# Binding a Polar, Basic Surface on an SmtB Homolog

How does a small protein hold on to a surface rich in lysine, arginine and serine? Such side chains are comfortable in water, so a binder must repay the cost of covering them. That is the problem posed by this site on the transcriptional repressor SmtB homolog from Acholeplasmataceae. All structures and binding effects here are computed, not measured at the bench.

Target: MACKENCNCTLFHKDVIDKVENKMKDDKTYIEISELLKVMSDLTRIKMLEAISEDELCVCDLGHVLGITKSAVSHQLKTLKKYNLVSSNRIGKMVYYKLKNKAIIDLIHASYKELRG

Starting minibinder, 77 residues: GPFVLSKAAANALFDLLQDRLYERAKADGGDSEDAIEEYIDLIEDLADIFYDYYRDDGSTAVISREEFAARIRRLLQ

Co-folded model of the target and the binder:
């Protein structure tokens, strides 16, 4: 916010700066948000999260849906699990994955809405 | 072509090794929470080894065939 000519910029800027600083979170919070967004920035991971948005899927089903190997699916799910976005379970020899929290899907859908205007 | 067969071969080998790890899990503790967690961890570790060697995007393998075999052998211990 540039100060207009002939105004007291010191007093005006201080009030604006103080208001902004009071709204800012700590650096740890922004680092955590940044890391989450980096995890989300992968095409395969975004499609995977959408695929399991309604119900859990096994590694085999996800491989079919995404057109990639089971090992590539499991590798990506391990990353998502590390960041607490998904949980896993075993039924027989099959490993199933589901979302821990649907909030991440809201982020994907908000992004879609922004792209469509 | 050889690229298509390579992906199918990678999946078949993964399935074979997954079956072996599952047989071990059944023998070691079956359906206990600890046994389930260990099995899932082993499958995810197996997937990392495969991901570094059988690249889905056609890129050059991150590890050699010898390193791949060594990591698989270590995992199956």

The binder lays two helices and nearby loops across the target's helical face, from Lys70 to Lys81, and the strands carrying Arg90 and Val95. Below, residues numbered 63 or higher are the target's, and the rest are the binder's. Each mutant is made from the best design so far and compared with it.

## The two helices against the target

The first mutant combines N11D and A47G. Asn11 rests on target Thr69 and hydrogen-bonds to the Lys70 backbone, while Ala47 lies against Ser71 and Ser74. With both edits, the binder is predicted to grip more tightly than the starting design. Asp11 keeps those contacts and also packs against Lys70, whereas Gly47 only grazes the target. A carboxylate plausibly suits the nearby lysine, but neither edit is isolated. Both are carried forward.

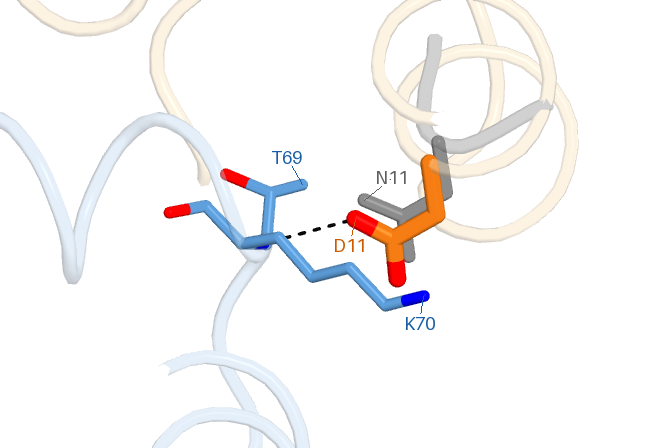
N11D beside Thr69 and Lys70, with the old side chain gray, the new one orange and target residues blue. Dashes in these pictures mark polar contacts in a single prediction; the text follows the consensus of the predictions, so the two can differ.

Next come I40N and Y51V. Ile40 spans target Ser88, Asn89, Arg90 and Val95, and Tyr51 leans on His75. Predicted affinity is roughly maintained, and neither edit is kept. Asn40 hydrogen-bonds to Ser88 and still meets Val95, Val51 touches Ala72 and His75, and binder Asp41 gains a salt bridge to Lys81. New polar contacts may offset lost packing.

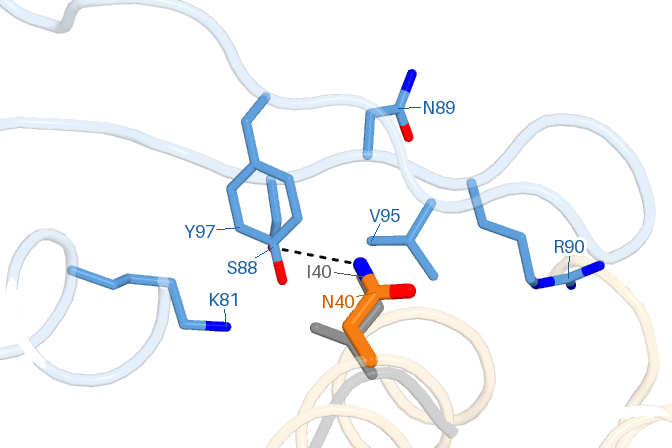
I40N among target Ser88, Asn89, Arg90 and Val95.

A10L and Y39H change an alanine that skims target Thr69 and a tyrosine that contacts Arg90, Lys93 and Val95, hydrogen-bonding to the Lys93 backbone. This mutant is modelled to bind about as tightly as the best design so far, which stands. Leu10 reaches Thr69, and His39 keeps only Arg90, now with a hydrogen bond. The gains and losses may cancel.

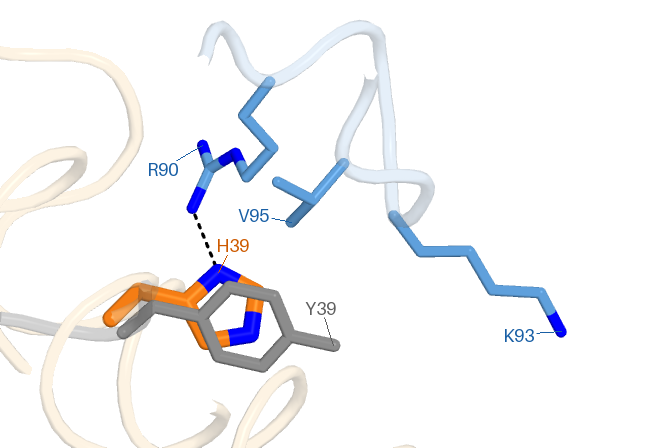
Y39H with target Arg90, Lys93 and Val95.

F14Q replaces a ring lying against target Lys70 and Ser71. Once it is made, the binder is expected to hold more loosely, so Phe14 stays. Gln14 hardly reaches the target, and binder Asp11 loses its backbone hydrogen bond to Lys70. Lysine has a long hydrocarbon stem, which a ring probably covers better than an amide does.

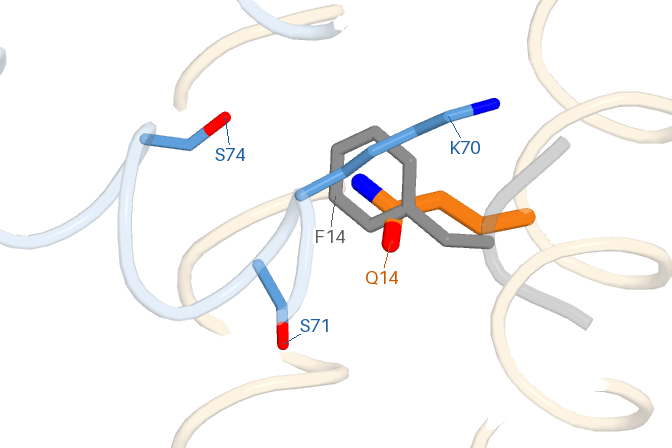
F14Q near target Lys70, Ser71 and Ser74.

I40L moves a branch in the side chain covering target Ser88 to Arg90 and Val95. Computed affinity decreases, and the edit is dropped. Leu40 retains only Val95, while binder Glu44 and Asp45 lose their polar links to Tyr97 and Lys78. Since polar asparagine is tolerated in a paired mutant, fit seems to matter more here than hydrophobicity.

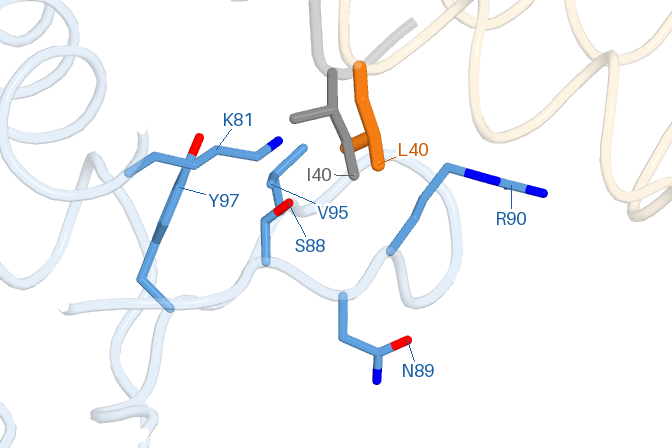
I40L with target Ser88, Asn89, Arg90, Val95 and Tyr97.

## The loop contacts and the surface between them

K7A and D56E alter two residues touching target Ile68 and Thr69, with Asp56 also hydrogen-bonding to the threonine's backbone and side chain. The mutant is predicted to bind about as tightly as the best design so far and is set aside. Glu56 reproduces the aspartate's contacts, while Ala7 just brushes Thr69, suggesting that the lysine's packing is dispensable in this pairing.

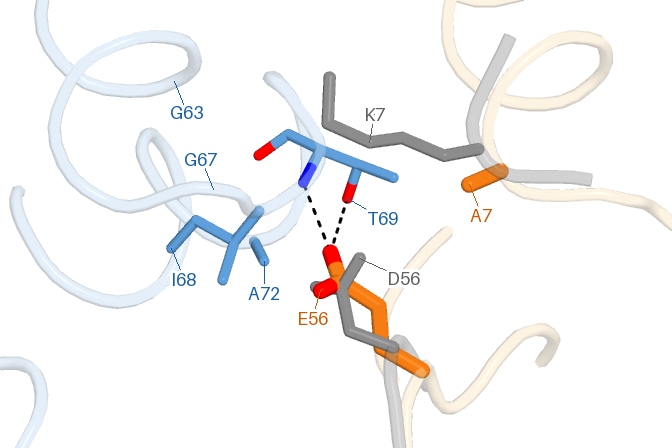
D56E and K7A around target Ile68 and Thr69.

I43S changes a helix 2 residue resting on target Val95. The modelled grip loosens, so Ile43 remains. Ser43 makes only glancing contact with Ser74, and binder Gln18 loses its hydrogen bond to the Lys93 backbone. Isoleucine's bulk may support neighboring contacts as well as making its own.

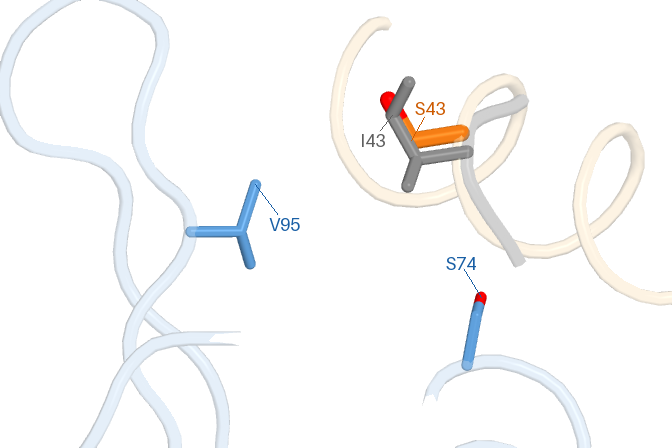
I43S near target Ser74 and Val95.

F50R puts a positive charge where a ring meets target Ser71. Predicted affinity falls, and Phe50 is retained. Arg50 finds no stable partner, and binder Lys7 and Asp11 lose packing around Thr69. Arginine is costly to remove from water, and this basic surface probably offers little in return.

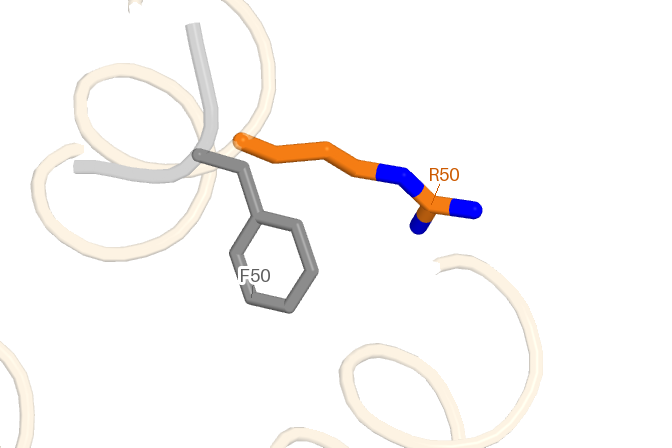
F50R, with the earlier binder overlaid on the new pose.

D11K comes with D48E. Asp11 touches target Thr69 and Lys70, bonding to the latter's backbone, while Asp48 hydrogen-bonds to His75 and forms a salt bridge with Lys78. This mutant is computed to bind less tightly and is discarded. Lys11 makes no lasting contact, and Glu48 keeps the His75 bond without the salt bridge. Repulsion between Lys11 and Lys70 is plausible, though either edit could be responsible.

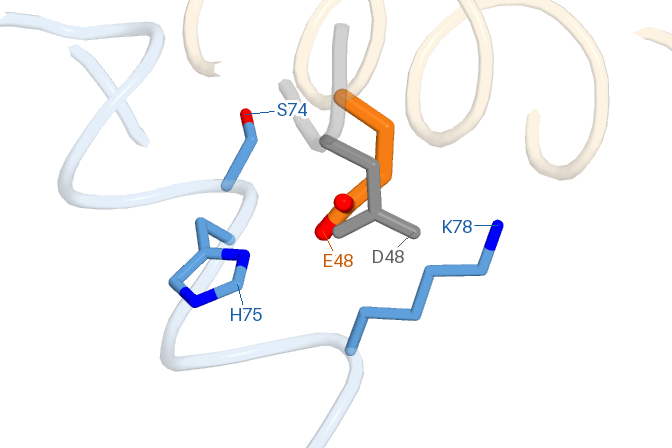
D48E beside target Ser74, His75 and Lys78.

D31L replaces a loop aspartate that forms a salt bridge with target Arg90. The binder is expected to grip about as tightly as before, and Asp31 stays. Leu31 scarcely meets Arg90, and the binder's Gly30 backbone also lets go of it. These links may be worth little because water competes for them.

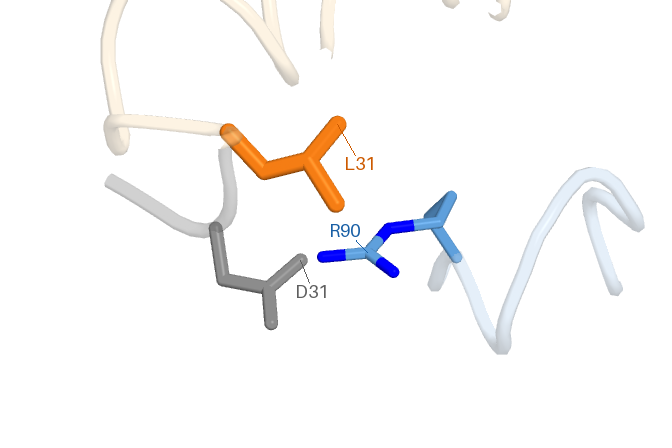
D31L next to target Arg90.

## Helix 2, from target His75 to Arg90

Y51Q exchanges the ring leaning on target His75 for an amide. Predicted affinity increases, and the edit is carried forward. Gln51 hydrogen-bonds to Ser71 and fits against Ser71, Ala72 and His75. Valine, in its paired mutant, reaches the latter two without a gain, so engaging Ser71 is the likely advantage.

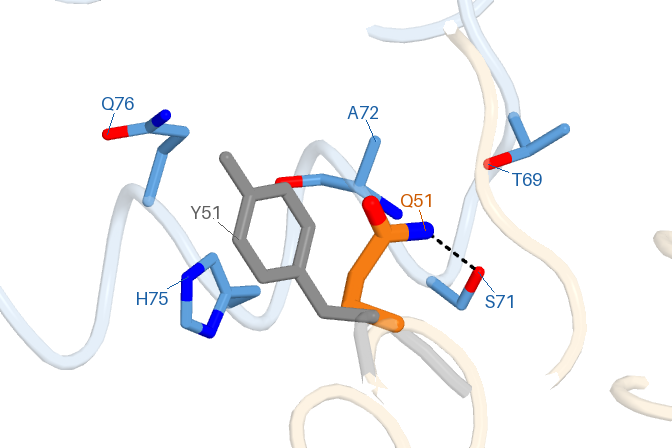
Y51Q with target Ser71, Ala72 and His75.

I40L now returns alongside I43V. Ile40 still covers target Ser88 to Arg90 and Val95, while Ile43 here only skims Ser74 and Val95. The mutant is modelled to bind less tightly, so both isoleucines stay. Leu40 loses just Arg90, and Val43 skims the same residues. These small changes do not explain the result, although it agrees with I40L alone.

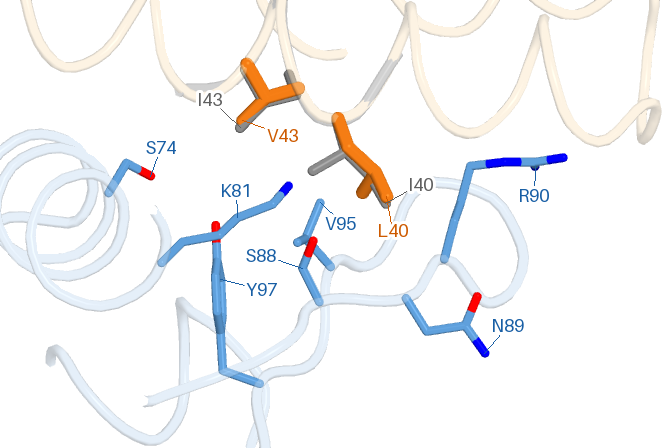
I40L and I43V near target Ser74, Ser88, Asn89, Arg90 and Val95.

I36T and D48S alter an isoleucine lying on target Arg90 and the aspartate that engages His75 and Lys78. Together they are predicted to tighten the grip, and both are kept. Thr36 adds a hydrogen bond to Arg90 while preserving the packing. Ser48 keeps the His75 bond but releases Lys78, and binder Asp41 gains a salt bridge to Lys81. The new bonds may outweigh the lost one, but the credit cannot be divided.

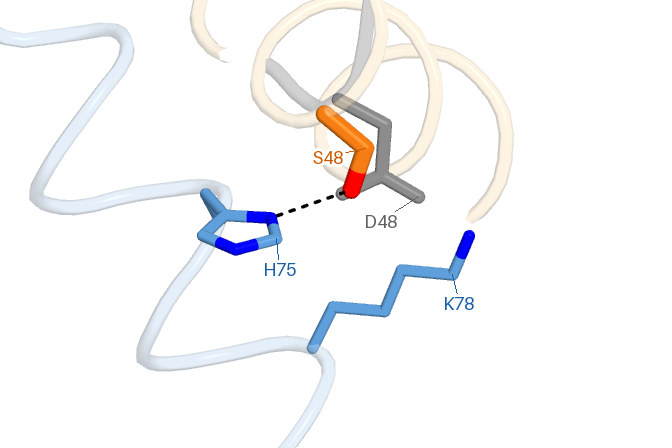
D48S beside target His75 and Lys78.

## Around target Lys70, His75 and Lys93

D11H and S48Q replace the hydrogen-bond partners of the target's Lys70 backbone and His75, respectively. Computed affinity decreases, and neither edit is kept. His11 rests on Thr69 and Gln48 bonds to Lys78, leaving both original bonds broken. Either loss could account for the decline.

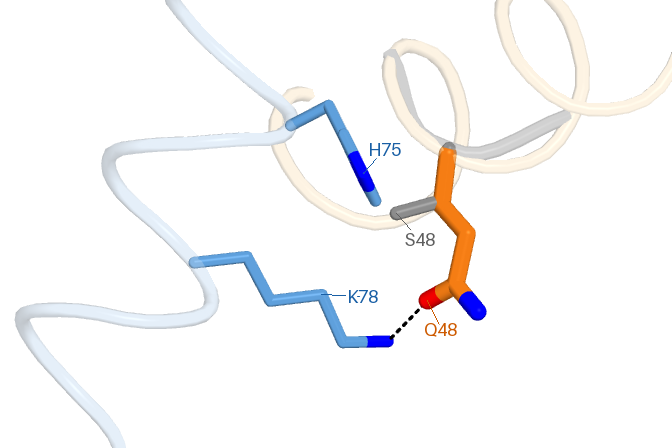
S48Q with target His75 and Lys78.

D11Y and Y22E change the aspartate at target Lys70 and a tyrosine lying over Gly92 and Lys93. This mutant is predicted to bind far less tightly and is dropped. Tyr11 touches Thr69 instead of Lys70, and binder Lys7 and Asp15 lose packing, while Glu22 still contacts Gly92 and Lys93. Disruption around position 11 is a reasonable suspect, but removing the Tyr22 ring may also matter.

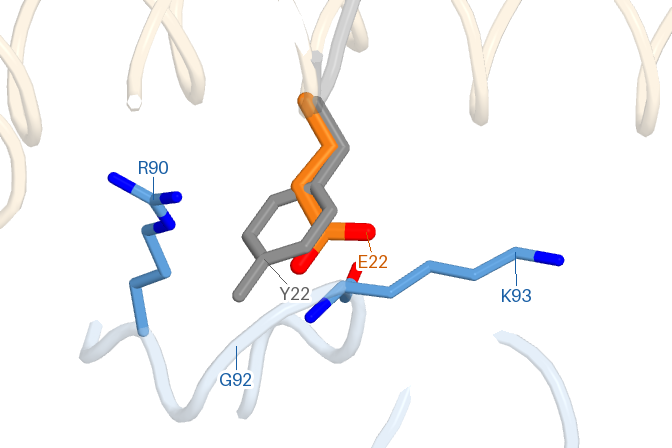
Y22E near target Arg90, Gly92 and Lys93.

Y39R is paired with Q51S. Tyr39 sits among target Arg90, Lys93 and Val95, and Gln51 bonds to Ser71 beside Ala72 and His75. With these edits, the expected grip is far looser, and both are rejected. The binder cannot be placed reliably on the target, so its new contacts are unknown. Arginine may be repelled by its basic neighbors, and serine may be too short to replace glutamine.

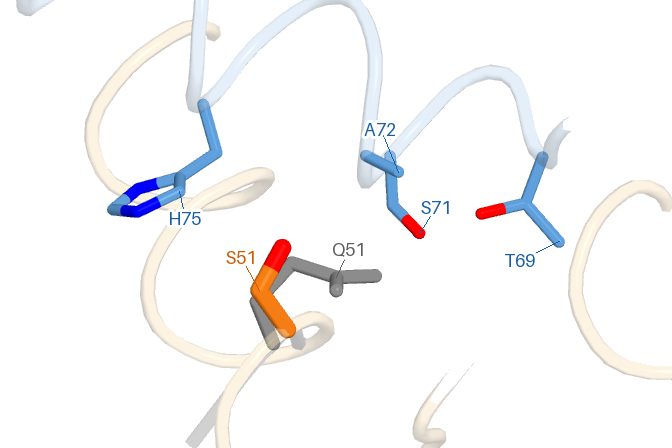
Q51S with target Thr69, Ser71, Ala72 and His75.

## The whole interface

The best design overall carries N11D, I36T, A47G, D48S and Y51Q. It is predicted to bind far better than the start, and its interface is modelled with confidence.

Final sequence: GPFVLSKAAADALFDLLQDRLYERAKADGGDSEDATEEYIDLIEDLGSIFQDYYRDDGSTAVISREEFAARIRRLLQ

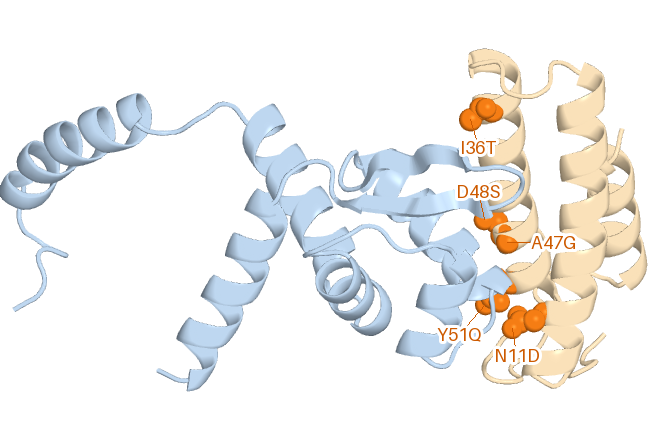
The final complex, with the target pale blue, the binder pale orange and side chains that differ from the start as orange spheres.

The predictions favor nonpolar support within a polar interface: Phe14 and Phe50 near target Ser71, and Ile40 and Ile43 near Val95. They also favor well-placed hydrogen bonds, most clearly from Gln51 to Ser71. Paired edits suggest a short acid at position 11 for Lys70, and small hydroxyl side chains at 36 and 48 for Arg90 and His75. Binder Tyr22 and Tyr39 cover the Lys93 region, and acids at 15, 19, 41, 44 and 45 pair with target lysines, though none of these is tested alone.

The same predictions argue against glutamine at 14, serine at 43, leucine at 40 and arginine at 50. Less directly, they disfavor lysine or a ring at 11 and arginine at 39. Individual salt bridges can apparently be given up, so charge matching on this surface seems to work best when the side chain also has a suitable shape and reach.